# Nanobody variants against a Brachyspira DUF4325 protein

The target is a DUF4325 domain-containing protein from Brachyspira.

Target sequence: MKLVKKYIVLYKDFSPSPFGRYRTDSDVSGEVFREDCLIPSLNKYDKITINLDKLDGIGPSFWDEAFAGLIIHKNYTLDEINKKIQFECSDDKFLIKYIKSFMEKASNLVKK

Starting nanobody, numbered sequentially along the chain shown: EVQLVESGGGLVQAGGSLRLSCVASGIDFLLDFLAWYRQPPGNERDWVATIGRKRTSYADSVKGRFTVSRDNAKNTLYLQMNSLEPEDTATYYCWDDARGIWGQGTLVTVSS

Co-folded model of the target and the binder:
Amino acid sequence: MKLVKKYIVLYKDFSPSPFGRYRTDSDVSGEVFREDCLIPSLNKYDKITINLDKLDGIGPSFWDEAFAGLIIHKNYTLDEINKKIQFECSDDKFLIKYIKSFMEKASNLVKK
Amino acid sequence: EVQLVESGGGLVQAGGSLRLSCVASGIDFLLDFLAWYRQPPGNERDWVATIGRKRTSYADSVKGRFTVSRDNAKNTLYLQMNSLEPEDTATYYCWDDARGIWGQGTLVTVSS
Repeated sequence: MKLVKKYIVLYKDFSPSPFGRYRTDSDVSGEVFREDCLIPSLNKYDKITINLDKLDGIGPSFWDEAFAGLIIHKNYTLDEINKKIQFECSDDKFLIKYIKSFMEKASNLVKK
Repeated sequence: EVQLVESGGGLVQAGGSLRLSCVASGIDFLLDFLAWYRQPPGNERDWVATIGRKRTSYADSVKGRFTVSRDNAKNTLYLQMNSLEPEDTATYYCWDDARGIWGQGTLVTVSS
């Protein structure tokens, strides 16, 4: 039986300064977050809220690999992700839309 | 092929200033996300500053003292470092997030 909800504060629970795409780029890369944090949580919980506050200087490769990588590499659909993952960000109103744009692009690419 | 070459490092007394440059060769690279990192002797590589499409961001330890900028006509990223402290001693690297590449680094030594 799955647990109901998990709350992740990316800044505190993963890294105050994530960067890079692959494990070979850094220990706090998008691949590391996806494989070691995000997927285990998706398997254990029905819904995950990810708080993005205080994250400055995070490159697009991190976001793309962490979240769009669920679609490209892990066979999630955009609909599944939208049901299971909710984002919060109070200090950068464009960040959530920015992250979602990578997932939308990945979803369109895999439908071919 | 794109290469990143940092310059401008050297020995400086505490309270002094340096300006680092990172010149890109190859094709237009400076439309996207670029960053400065530093690696203090015997330590991990730490984020310093980022310049993206819409805004700049700085690590708390350098806010108010360092300024990142770019000159797109010269494919050059700059880091102006003021009020330098001994703890700023490190090899400074520029990072191109889109391509996943580092420059060779330039050493900054701040003596007391």

Every structure and every effect on binding described here was computed by a structure prediction model that scores interfaces; nothing was measured in a laboratory.

1. The first variant puts tyrosine in place of Phe33 and alanine in place of Asp97. It is predicted to destabilize the complex strongly, and the starting nanobody remains the working design. In that design, Phe33 in CDR1 lies against the target's Gly57, Ile58, Gly59 and Pro60. Asp97 in CDR3 touches the target's Gly59, Pro60 and Ser61, and its side chain hydrogen-bonds to both the side chain and the backbone of Ser61. The model cannot place the variant reliably, so its new contacts can't be read. Alanine has no polar group to replace the aspartate's hydrogen bonds, which probably contributes, but the tyrosine's share is unknown.

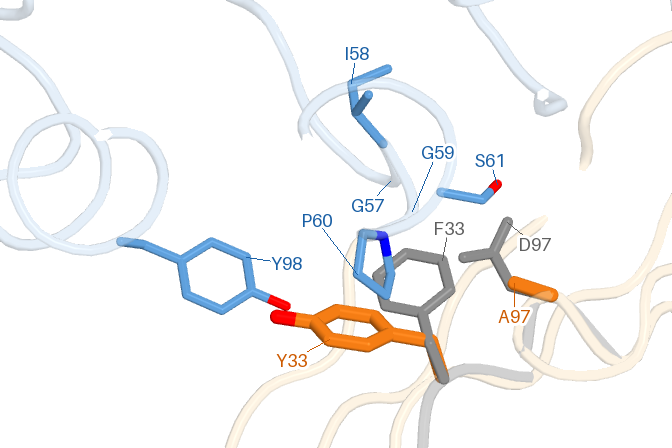
Tyrosine in place of Phe33 and alanine in place of Asp97, laid onto the earlier design's pose, with the old side chains in gray, the new ones in orange and the target's Gly57, Ile58, Gly59, Pro60, Ser61 and Tyr98 in blue. In every panel, a dashed line is a polar contact in that particular model; a bond that most other predictions lack is treated as absent in the text.

2. Next come aspartate in place of Ser57 and glutamate in place of Asp97. By the model, this variant is much less likely to bind, and it is set aside. Ser57, in CDR2, rests against the target's Asp56 in the working design, while Asp97 holds Ser61 as before. Neither new side chain has a dependable position in the prediction. A second acidic group facing the target's Asp56 could well be repelled, though the longer glutamate changed at the same time and may matter as much.

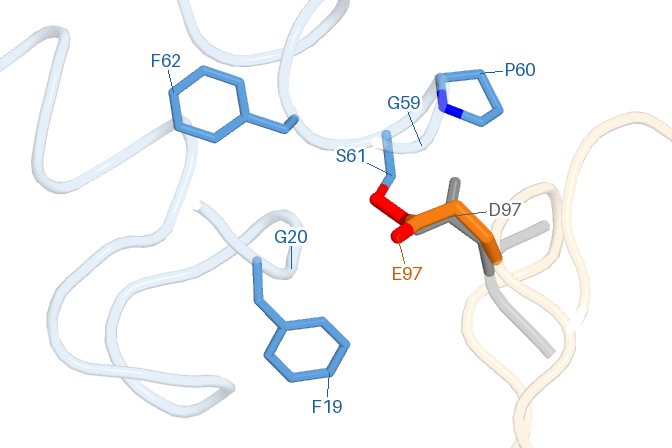
Glutamate in place of Asp97, with the target's Phe19, Gly20, Gly59, Pro60, Ser61 and Phe62.

3. This variant carries valine in place of Phe29 and lysine in place of Arg55. It comes out ahead in the prediction and becomes the working design. Residue 29, in CDR1, has no lasting contact with the target before or after. Residue 55, in CDR2, forms salt bridges with the target's Asp56 and Asp92 as arginine, and lysine keeps both, as its positive charge would suggest. Elsewhere, the backbone of Asp97 gains a hydrogen bond to the target's Ser61. The two substitutions were made together, so the improvement can't be assigned to either.

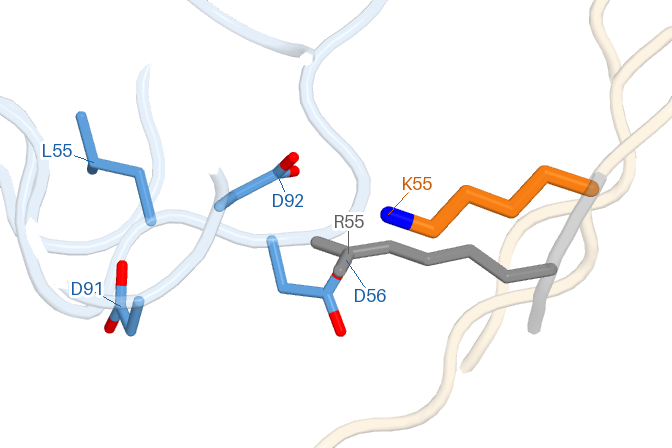
Lysine in place of Arg55, with the target's Leu55, Asp56, Asp91 and Asp92.

4. Here serine stands in place of both Ala98 and Gly100 in CDR3. Predicted binding is far weaker, and the working design is kept. Ala98 had only a marginal contact with the target's Ser61, which disappears; residue 100 stays at the edge of Asp25 and now also grazes Arg21. The larger changes are at neighboring positions: Lys55 loses its salt bridge with Asp92, Trp95 no longer packs against Phe19, and the backbone of Asp97 drops its hydrogen bond to Ser61. Perhaps the added side chains, small as they are, shift the loop, but the pair leaves open which one is responsible.

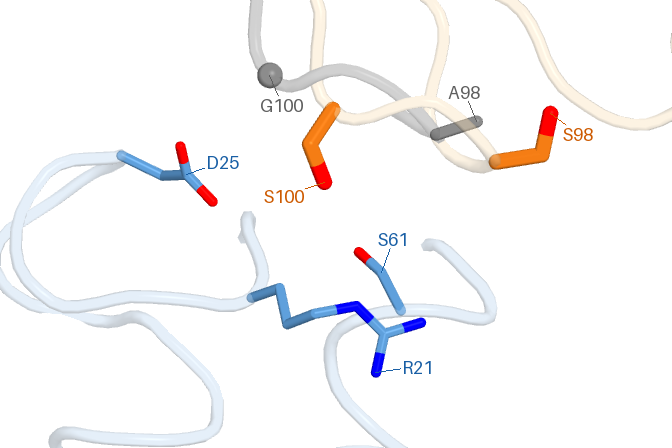
Serine in place of Gly100 and of Ala98, with the target's Arg21, Asp25 and Ser61.

5. A single substitution follows: asparagine in place of Gly100. The variant is predicted to be deleterious, by a plain margin, and is not carried forward. Locally it looks like a gain, since glycine only grazes the target's Asp25 whereas asparagine packs against it and hydrogen-bonds to it. However, the binder's Tyr37 loses its contact with the target's Phe19, and Trp95 loses its contact with Asp25. The likely reading is that one new polar contact does not make up for the aromatic contacts given up around it.

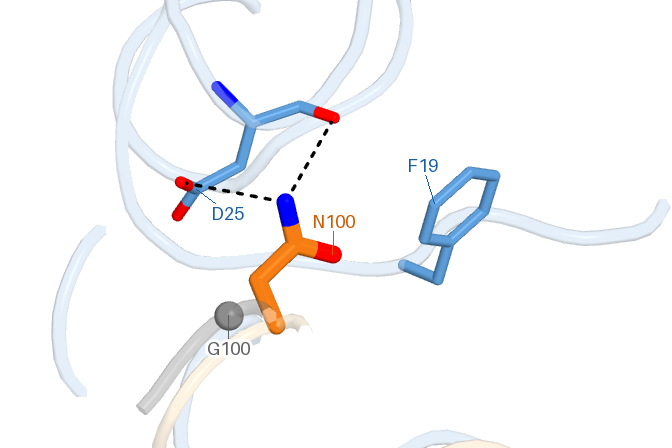
Asparagine in place of Gly100, with the target's Phe19 and Asp25.

6. Serine in place of Asp32 is combined with asparagine in place of Arg99. The model expects this variant to bind better, so it becomes the working design. Residue 32 sits in CDR1 and residue 99 in CDR3, and neither makes a steady contact with the target in either version. The one listed change is a loss, that of the salt bridge between Lys55 and the target's Asp92; the bridge to Asp56 remains. The contacts therefore don't explain the gain, and the two substitutions have not been separated.

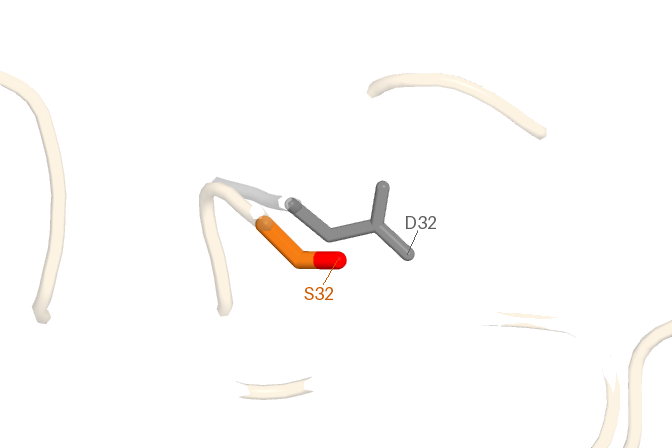
Serine in place of Asp32, with no target residue close enough to be drawn.

7. Asparagine in place of Gly100 is now tried on the new working design. It comes out behind in the prediction, again plainly, and the working design stands. The contacts change just as they did on the earlier background: asparagine gains a hydrogen bond and packing with the target's Asp25, while Tyr37 loses Phe19 and Trp95 loses Asp25. That the same trade recurs supports the inference that the aromatic contacts are worth more here than the polar one.

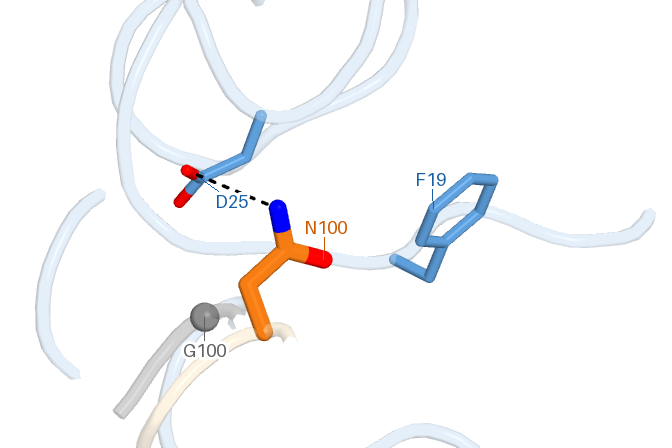
Asparagine in place of Gly100 on the later design, with the target's Phe19 and Asp25.

8. This variant has methionine in place of Phe33 and proline in place of Ser57. It is predicted to destabilize the complex by a large margin and is dropped. In the working design Phe33 packs against the target's Ile58, Gly59 and Pro60, and Ser57 now hydrogen-bonds to Asp56. The model offers no reliable placement for either replacement. Methionine is greasy but lacks an aromatic ring, and proline's side chain cannot hydrogen-bond, so both could plausibly cost something; their effects can't be told apart.

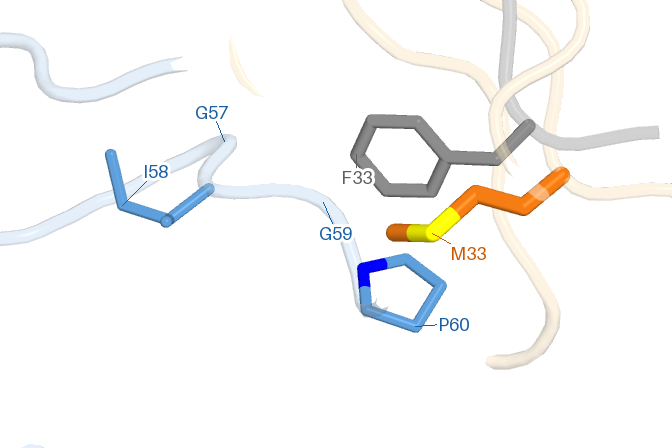
Methionine in place of Phe33, with the target's Gly57, Ile58, Gly59 and Pro60.

9. Glycine in place of Lys54 and proline in place of Ala98 make up the next variant. By the model it is much less likely to bind, and the working design is unchanged. Lys54, in CDR2, has no steady contact with the target, and neither does its replacement. Proline at 98 grazes the target's Arg21 and Pro60 as well as the Ser61 that alanine already reached. Meanwhile Trp95 loses its packing against Phe19. Proline is rigid and may reshape CDR3 enough to move the tryptophan, though the change at 54 can't be excluded.

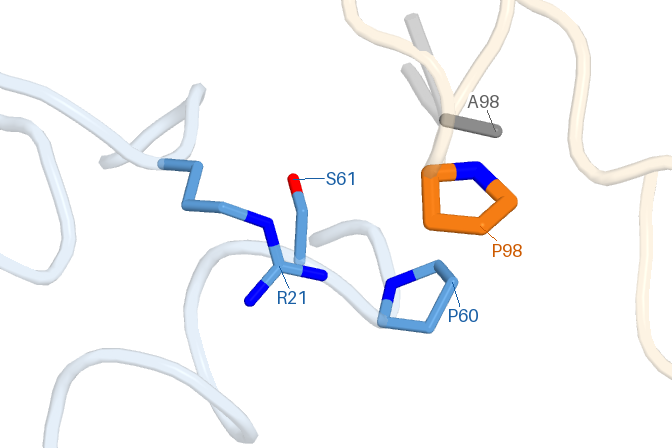
Proline in place of Ala98, with the target's Arg21, Pro60 and Ser61.

10. Valine in place of Phe33 is paired with serine in place of Asp97. Predicted binding is far weaker, and the variant goes no further. Phe33 covers the target's Ile58, Gly59 and Pro60, while Asp97 packs on Gly59 and Ser61 and hydrogen-bonds to Ser61 through both its side chain and its backbone. Neither replacement is placed with confidence. Valine is smaller than phenylalanine and has no ring, so it probably fills less of the space beside Ile58 and Pro60; serine also removes a charge, and the two effects are mixed.

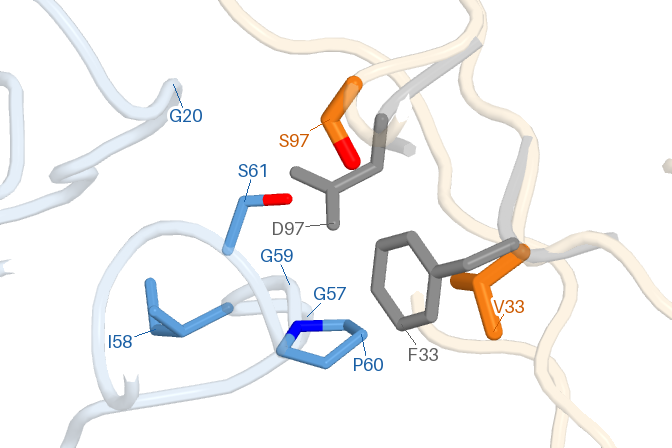
Serine in place of Asp97 and valine in place of Phe33, laid onto the earlier design's pose, with the target's Gly20, Gly57, Ile58, Gly59, Pro60 and Ser61.

11. Now leucine takes the place of Phe33 and glutamate that of Asp97. The variant is predicted to be strongly deleterious, leaving the working design as it was. Both replacements keep the broad character of the original, one hydrophobic and the other acidic, yet the model finds no dependable arrangement for either against the target's Ile58, Gly59, Pro60 and Ser61. Glutamate is longer than aspartate, so it may not fit the close contact with Ser61, but leucine's lack of a ring could equally be at fault.

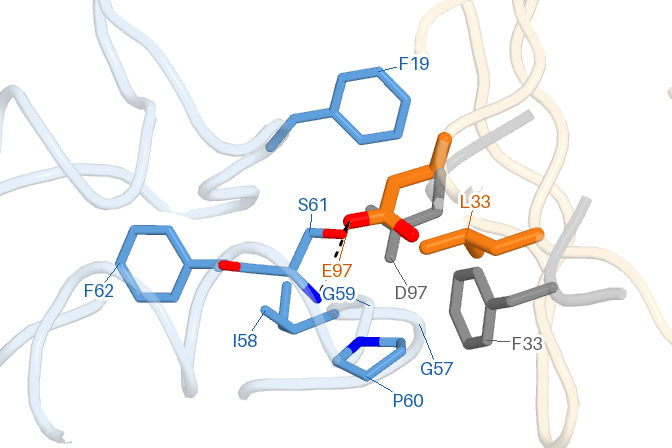
Glutamate in place of Asp97 and leucine in place of Phe33, with the target's Phe19, Gly57, Ile58, Gly59, Pro60, Ser61 and Phe62.

12. Phenylalanine in place of Ser57 is joined by asparagine in place of Asp97. This variant falls far behind in the prediction and is rejected. Ser57 had a hydrogen bond to the target's Asp56, which phenylalanine's side chain cannot make. Asparagine is almost the same size as aspartate but uncharged, which hints that the negative charge matters beside Ser61. The hint is weak, because the bulky change at 57 came with it and the model gives no trustworthy pose for either residue.

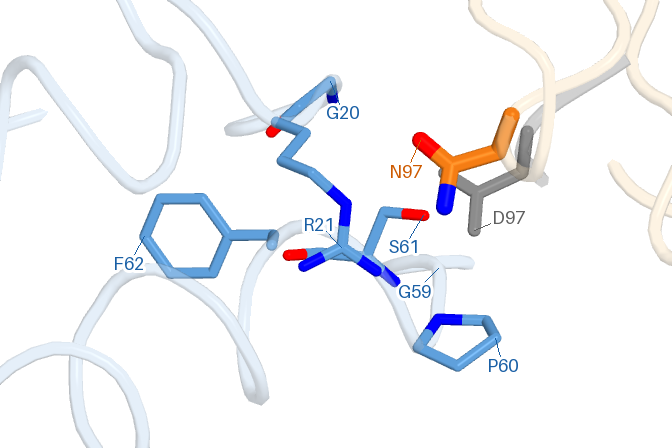
Asparagine in place of Asp97, laid onto the earlier design's pose, with the target's Gly20, Arg21, Gly59, Pro60, Ser61 and Phe62.

13. One substitution is made here, lysine in place of Arg53 in CDR2. The variant is predicted to stabilize the complex, and it becomes the working design. Since nothing else changed, the predicted gain belongs to this substitution. Its cause is less clear: neither arginine nor lysine makes a steady contact with the target, and no other contact is reported to change. The positive charge is kept, but the contacts don't show why lysine should be preferred.

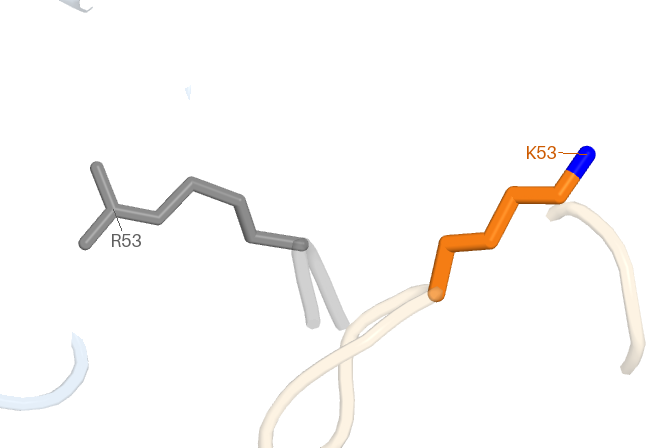
Lysine in place of Arg53, with the old binder laid onto the new pose and no target residue close enough to be drawn.

14. Leucine in place of Lys53 is tested with asparagine in place of Gly100. The pair is predicted to weaken binding greatly, and the working design is retained. Residue 53 still touches nothing steadily. Asparagine once more packs against and hydrogen-bonds to the target's Asp25, and Trp95 once more loses its contact there; Lys55 regains a salt bridge with Asp92, which does not rescue the variant. On earlier backgrounds the asparagine alone did less damage, so losing the positive charge at 53 may add to the harm.

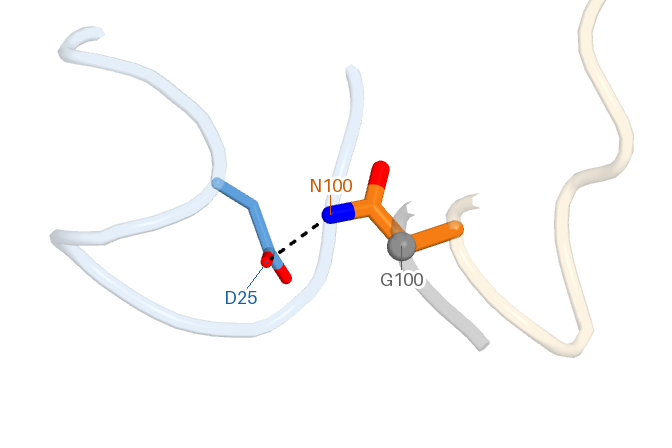
Asparagine in place of Gly100, with the target's Asp25.

15. Glutamine in place of Ser57 accompanies asparagine in place of Gly100. Much weaker binding is predicted, and the variant is discarded. Glutamine exchanges the serine's hydrogen bond to the target's Asp56 for packing on Asp56 and Gly57 and a side-chain hydrogen bond to the backbone of Gly57. Lys55 swaps its salt bridge from Asp56 to Asp92. At position 100 the familiar exchange recurs, with Asp25 gained by asparagine and lost by Trp95. Glutamine's greater length may be what displaces Lys55, but the prediction doesn't isolate it.

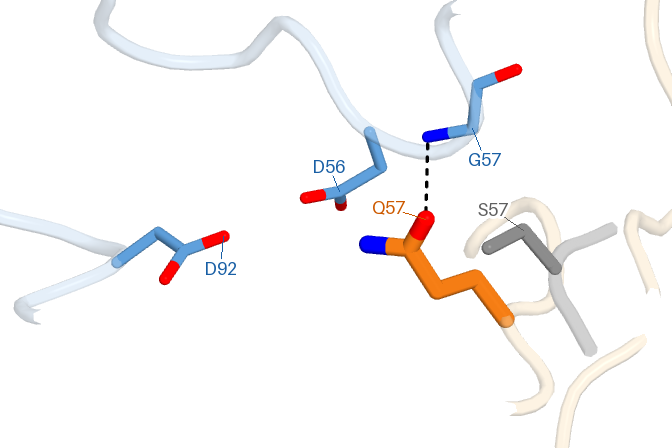
Glutamine in place of Ser57, with the target's Asp56, Gly57 and Asp92.

16. Arginine returns in place of Lys55, together with tryptophan in place of Gly100. The model rates this variant far less likely to bind, so the working design stays. Lys55 holds a salt bridge with the target's Asp56, and Gly100 lies at the margin of Asp25; after the change neither residue can be placed with confidence. Arginine carries the same charge and made salt bridges in the starting nanobody, so the tryptophan's bulk is the likelier problem, though this is only an inference.

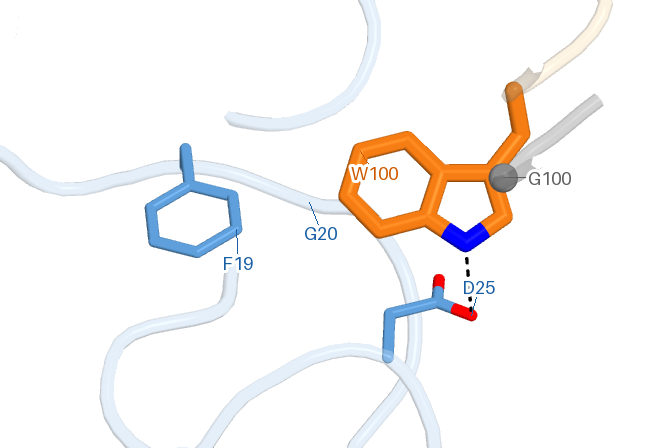
Tryptophan in place of Gly100, with the target's Phe19, Gly20 and Asp25.

17. Leucine replaces both Phe33 and Ser57. The prediction is strongly unfavorable, and the variant is left behind. At 33, leucine stays hydrophobic but gives up the aromatic ring that lies against the target's Ile58, Gly59 and Pro60. At 57, it cannot form the hydrogen bond that serine makes to Asp56. Either loss might explain the result, and without a reliable pose the model can't show which weighs more.

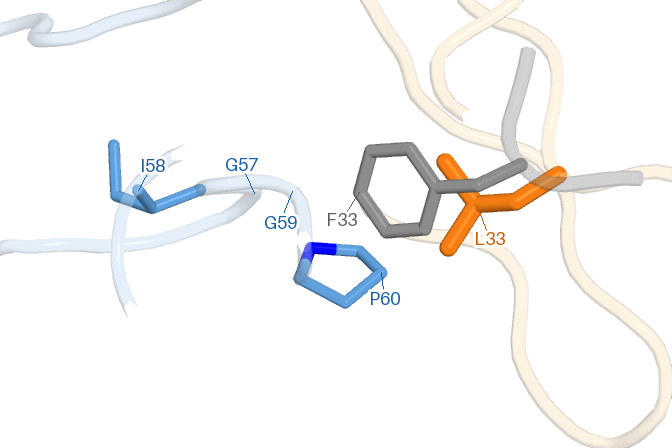
Leucine in place of Phe33, with the target's Gly57, Ile58, Gly59 and Pro60.

18. Aspartate in place of Leu31 is a single change in CDR1. It is predicted to be neutral, and the working design is kept. Neither leucine nor aspartate has a steady contact with the target, and no contact elsewhere is reported to shift. Trading a greasy side chain for a charged one is a drastic change, so its small effect suggests that this position lies outside the part of the loop that matters for binding.

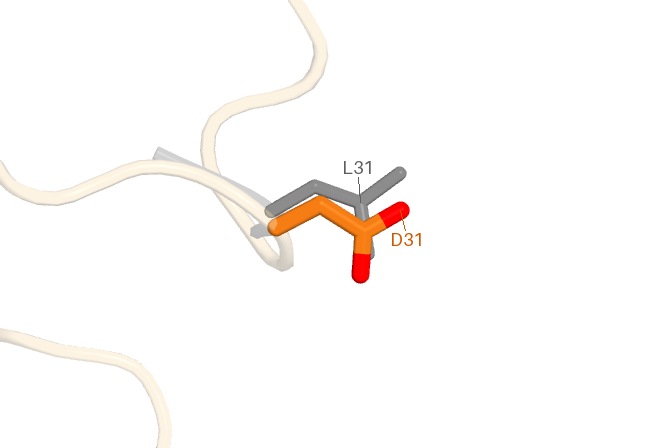
Aspartate in place of Leu31, with no target residue close enough to be drawn.

19. Leucine in place of Lys55 is combined with proline in place of Asp97. The complex is predicted to be strongly destabilized, and the variant is not adopted. Lys55 has its salt bridge with the target's Asp56, and Asp97 its packing on Gly59, Pro60 and Ser61 plus hydrogen bonds to Ser61. Leucine and proline have no charge and no polar side-chain group to take over these roles, which probably accounts for much of the loss. The model finds no confident arrangement for either, and the two effects remain joined.

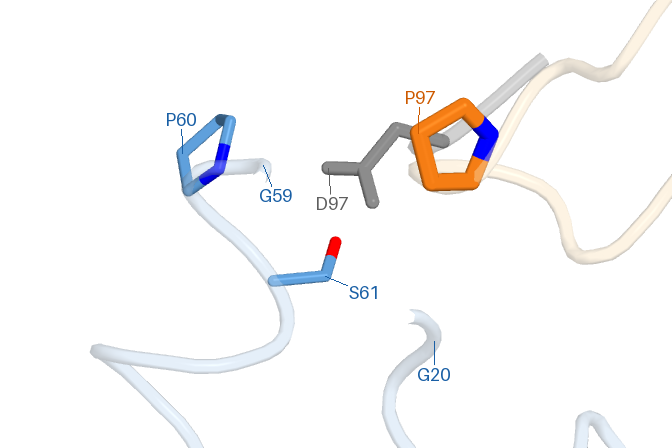
Proline in place of Asp97, laid onto the earlier design's pose, with the target's Gly20, Gly59, Pro60 and Ser61.

The best design overall is the working design set by variant 13. It differs from the starting nanobody by valine at 29, serine at 32, lysine at 53 and 55, and asparagine at 99, and its predicted binding is far stronger.

Final nanobody sequence: EVQLVESGGGLVQAGGSLRLSCVASGIDVLLSFLAWYRQPPGNERDWVATIGKKKTSYADSVKGRFTVSRDNAKNTLYLQMNSLEPEDTATYYCWDDANGIWGQGTLVTVSS

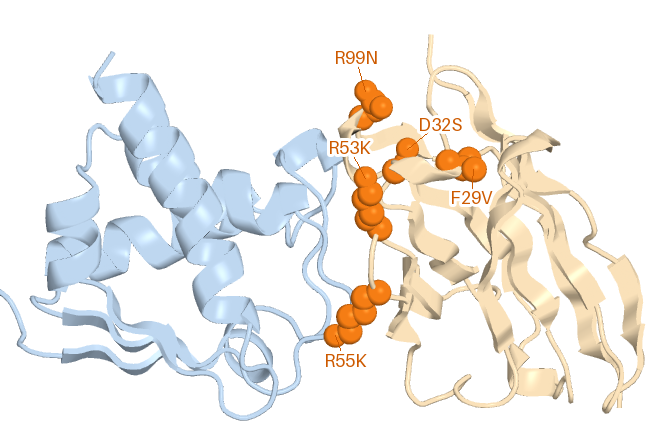
The whole final complex, with the target in pale blue, the binder in pale orange and the side chains that differ from the start shown as orange spheres.

**What this target wants from a binder**

The predictions favor an aromatic side chain at binder position 33, against the target's Ile58, Gly59 and Pro60. Phenylalanine is the best residue tried there; valine, leucine and methionine all did badly, as did tyrosine, but always alongside another change. Position 97 favors aspartate, which is both acidic and short enough to hold the target's Ser61. Every replacement fared much worse, including glutamate and asparagine, though again never alone.

In CDR2, a positive charge at 55 suits the target's Asp56, and both lysine and arginine can supply it. Serine at 57 fits beside the same aspartate; acidic, bulky, greasy or rigid replacements all came with large predicted losses, each in a pair. Thr50 hydrogen-bonds to the backbone of Gly57 and was never varied.

Aromatic residues complete the interface: Trp47 packs on Asp56 and Gly57, Tyr37 and Trp102 on Phe19, and Trp95 on Phe19 and Asp25. None was tested directly, but variants that disturbed Trp95 were predicted to bind less well. Glycine is therefore the safer choice at 100, where asparagine alone was harmful even as it gained a hydrogen bond. Changes at 98 are also best avoided, with the caution that they were tested only in pairs.

Positions without direct contact still count. Lysine is favored over arginine at 53 for reasons the contacts don't reveal, while 31 appears tolerant. The broader lesson is to judge a new contact by what its neighbors lose.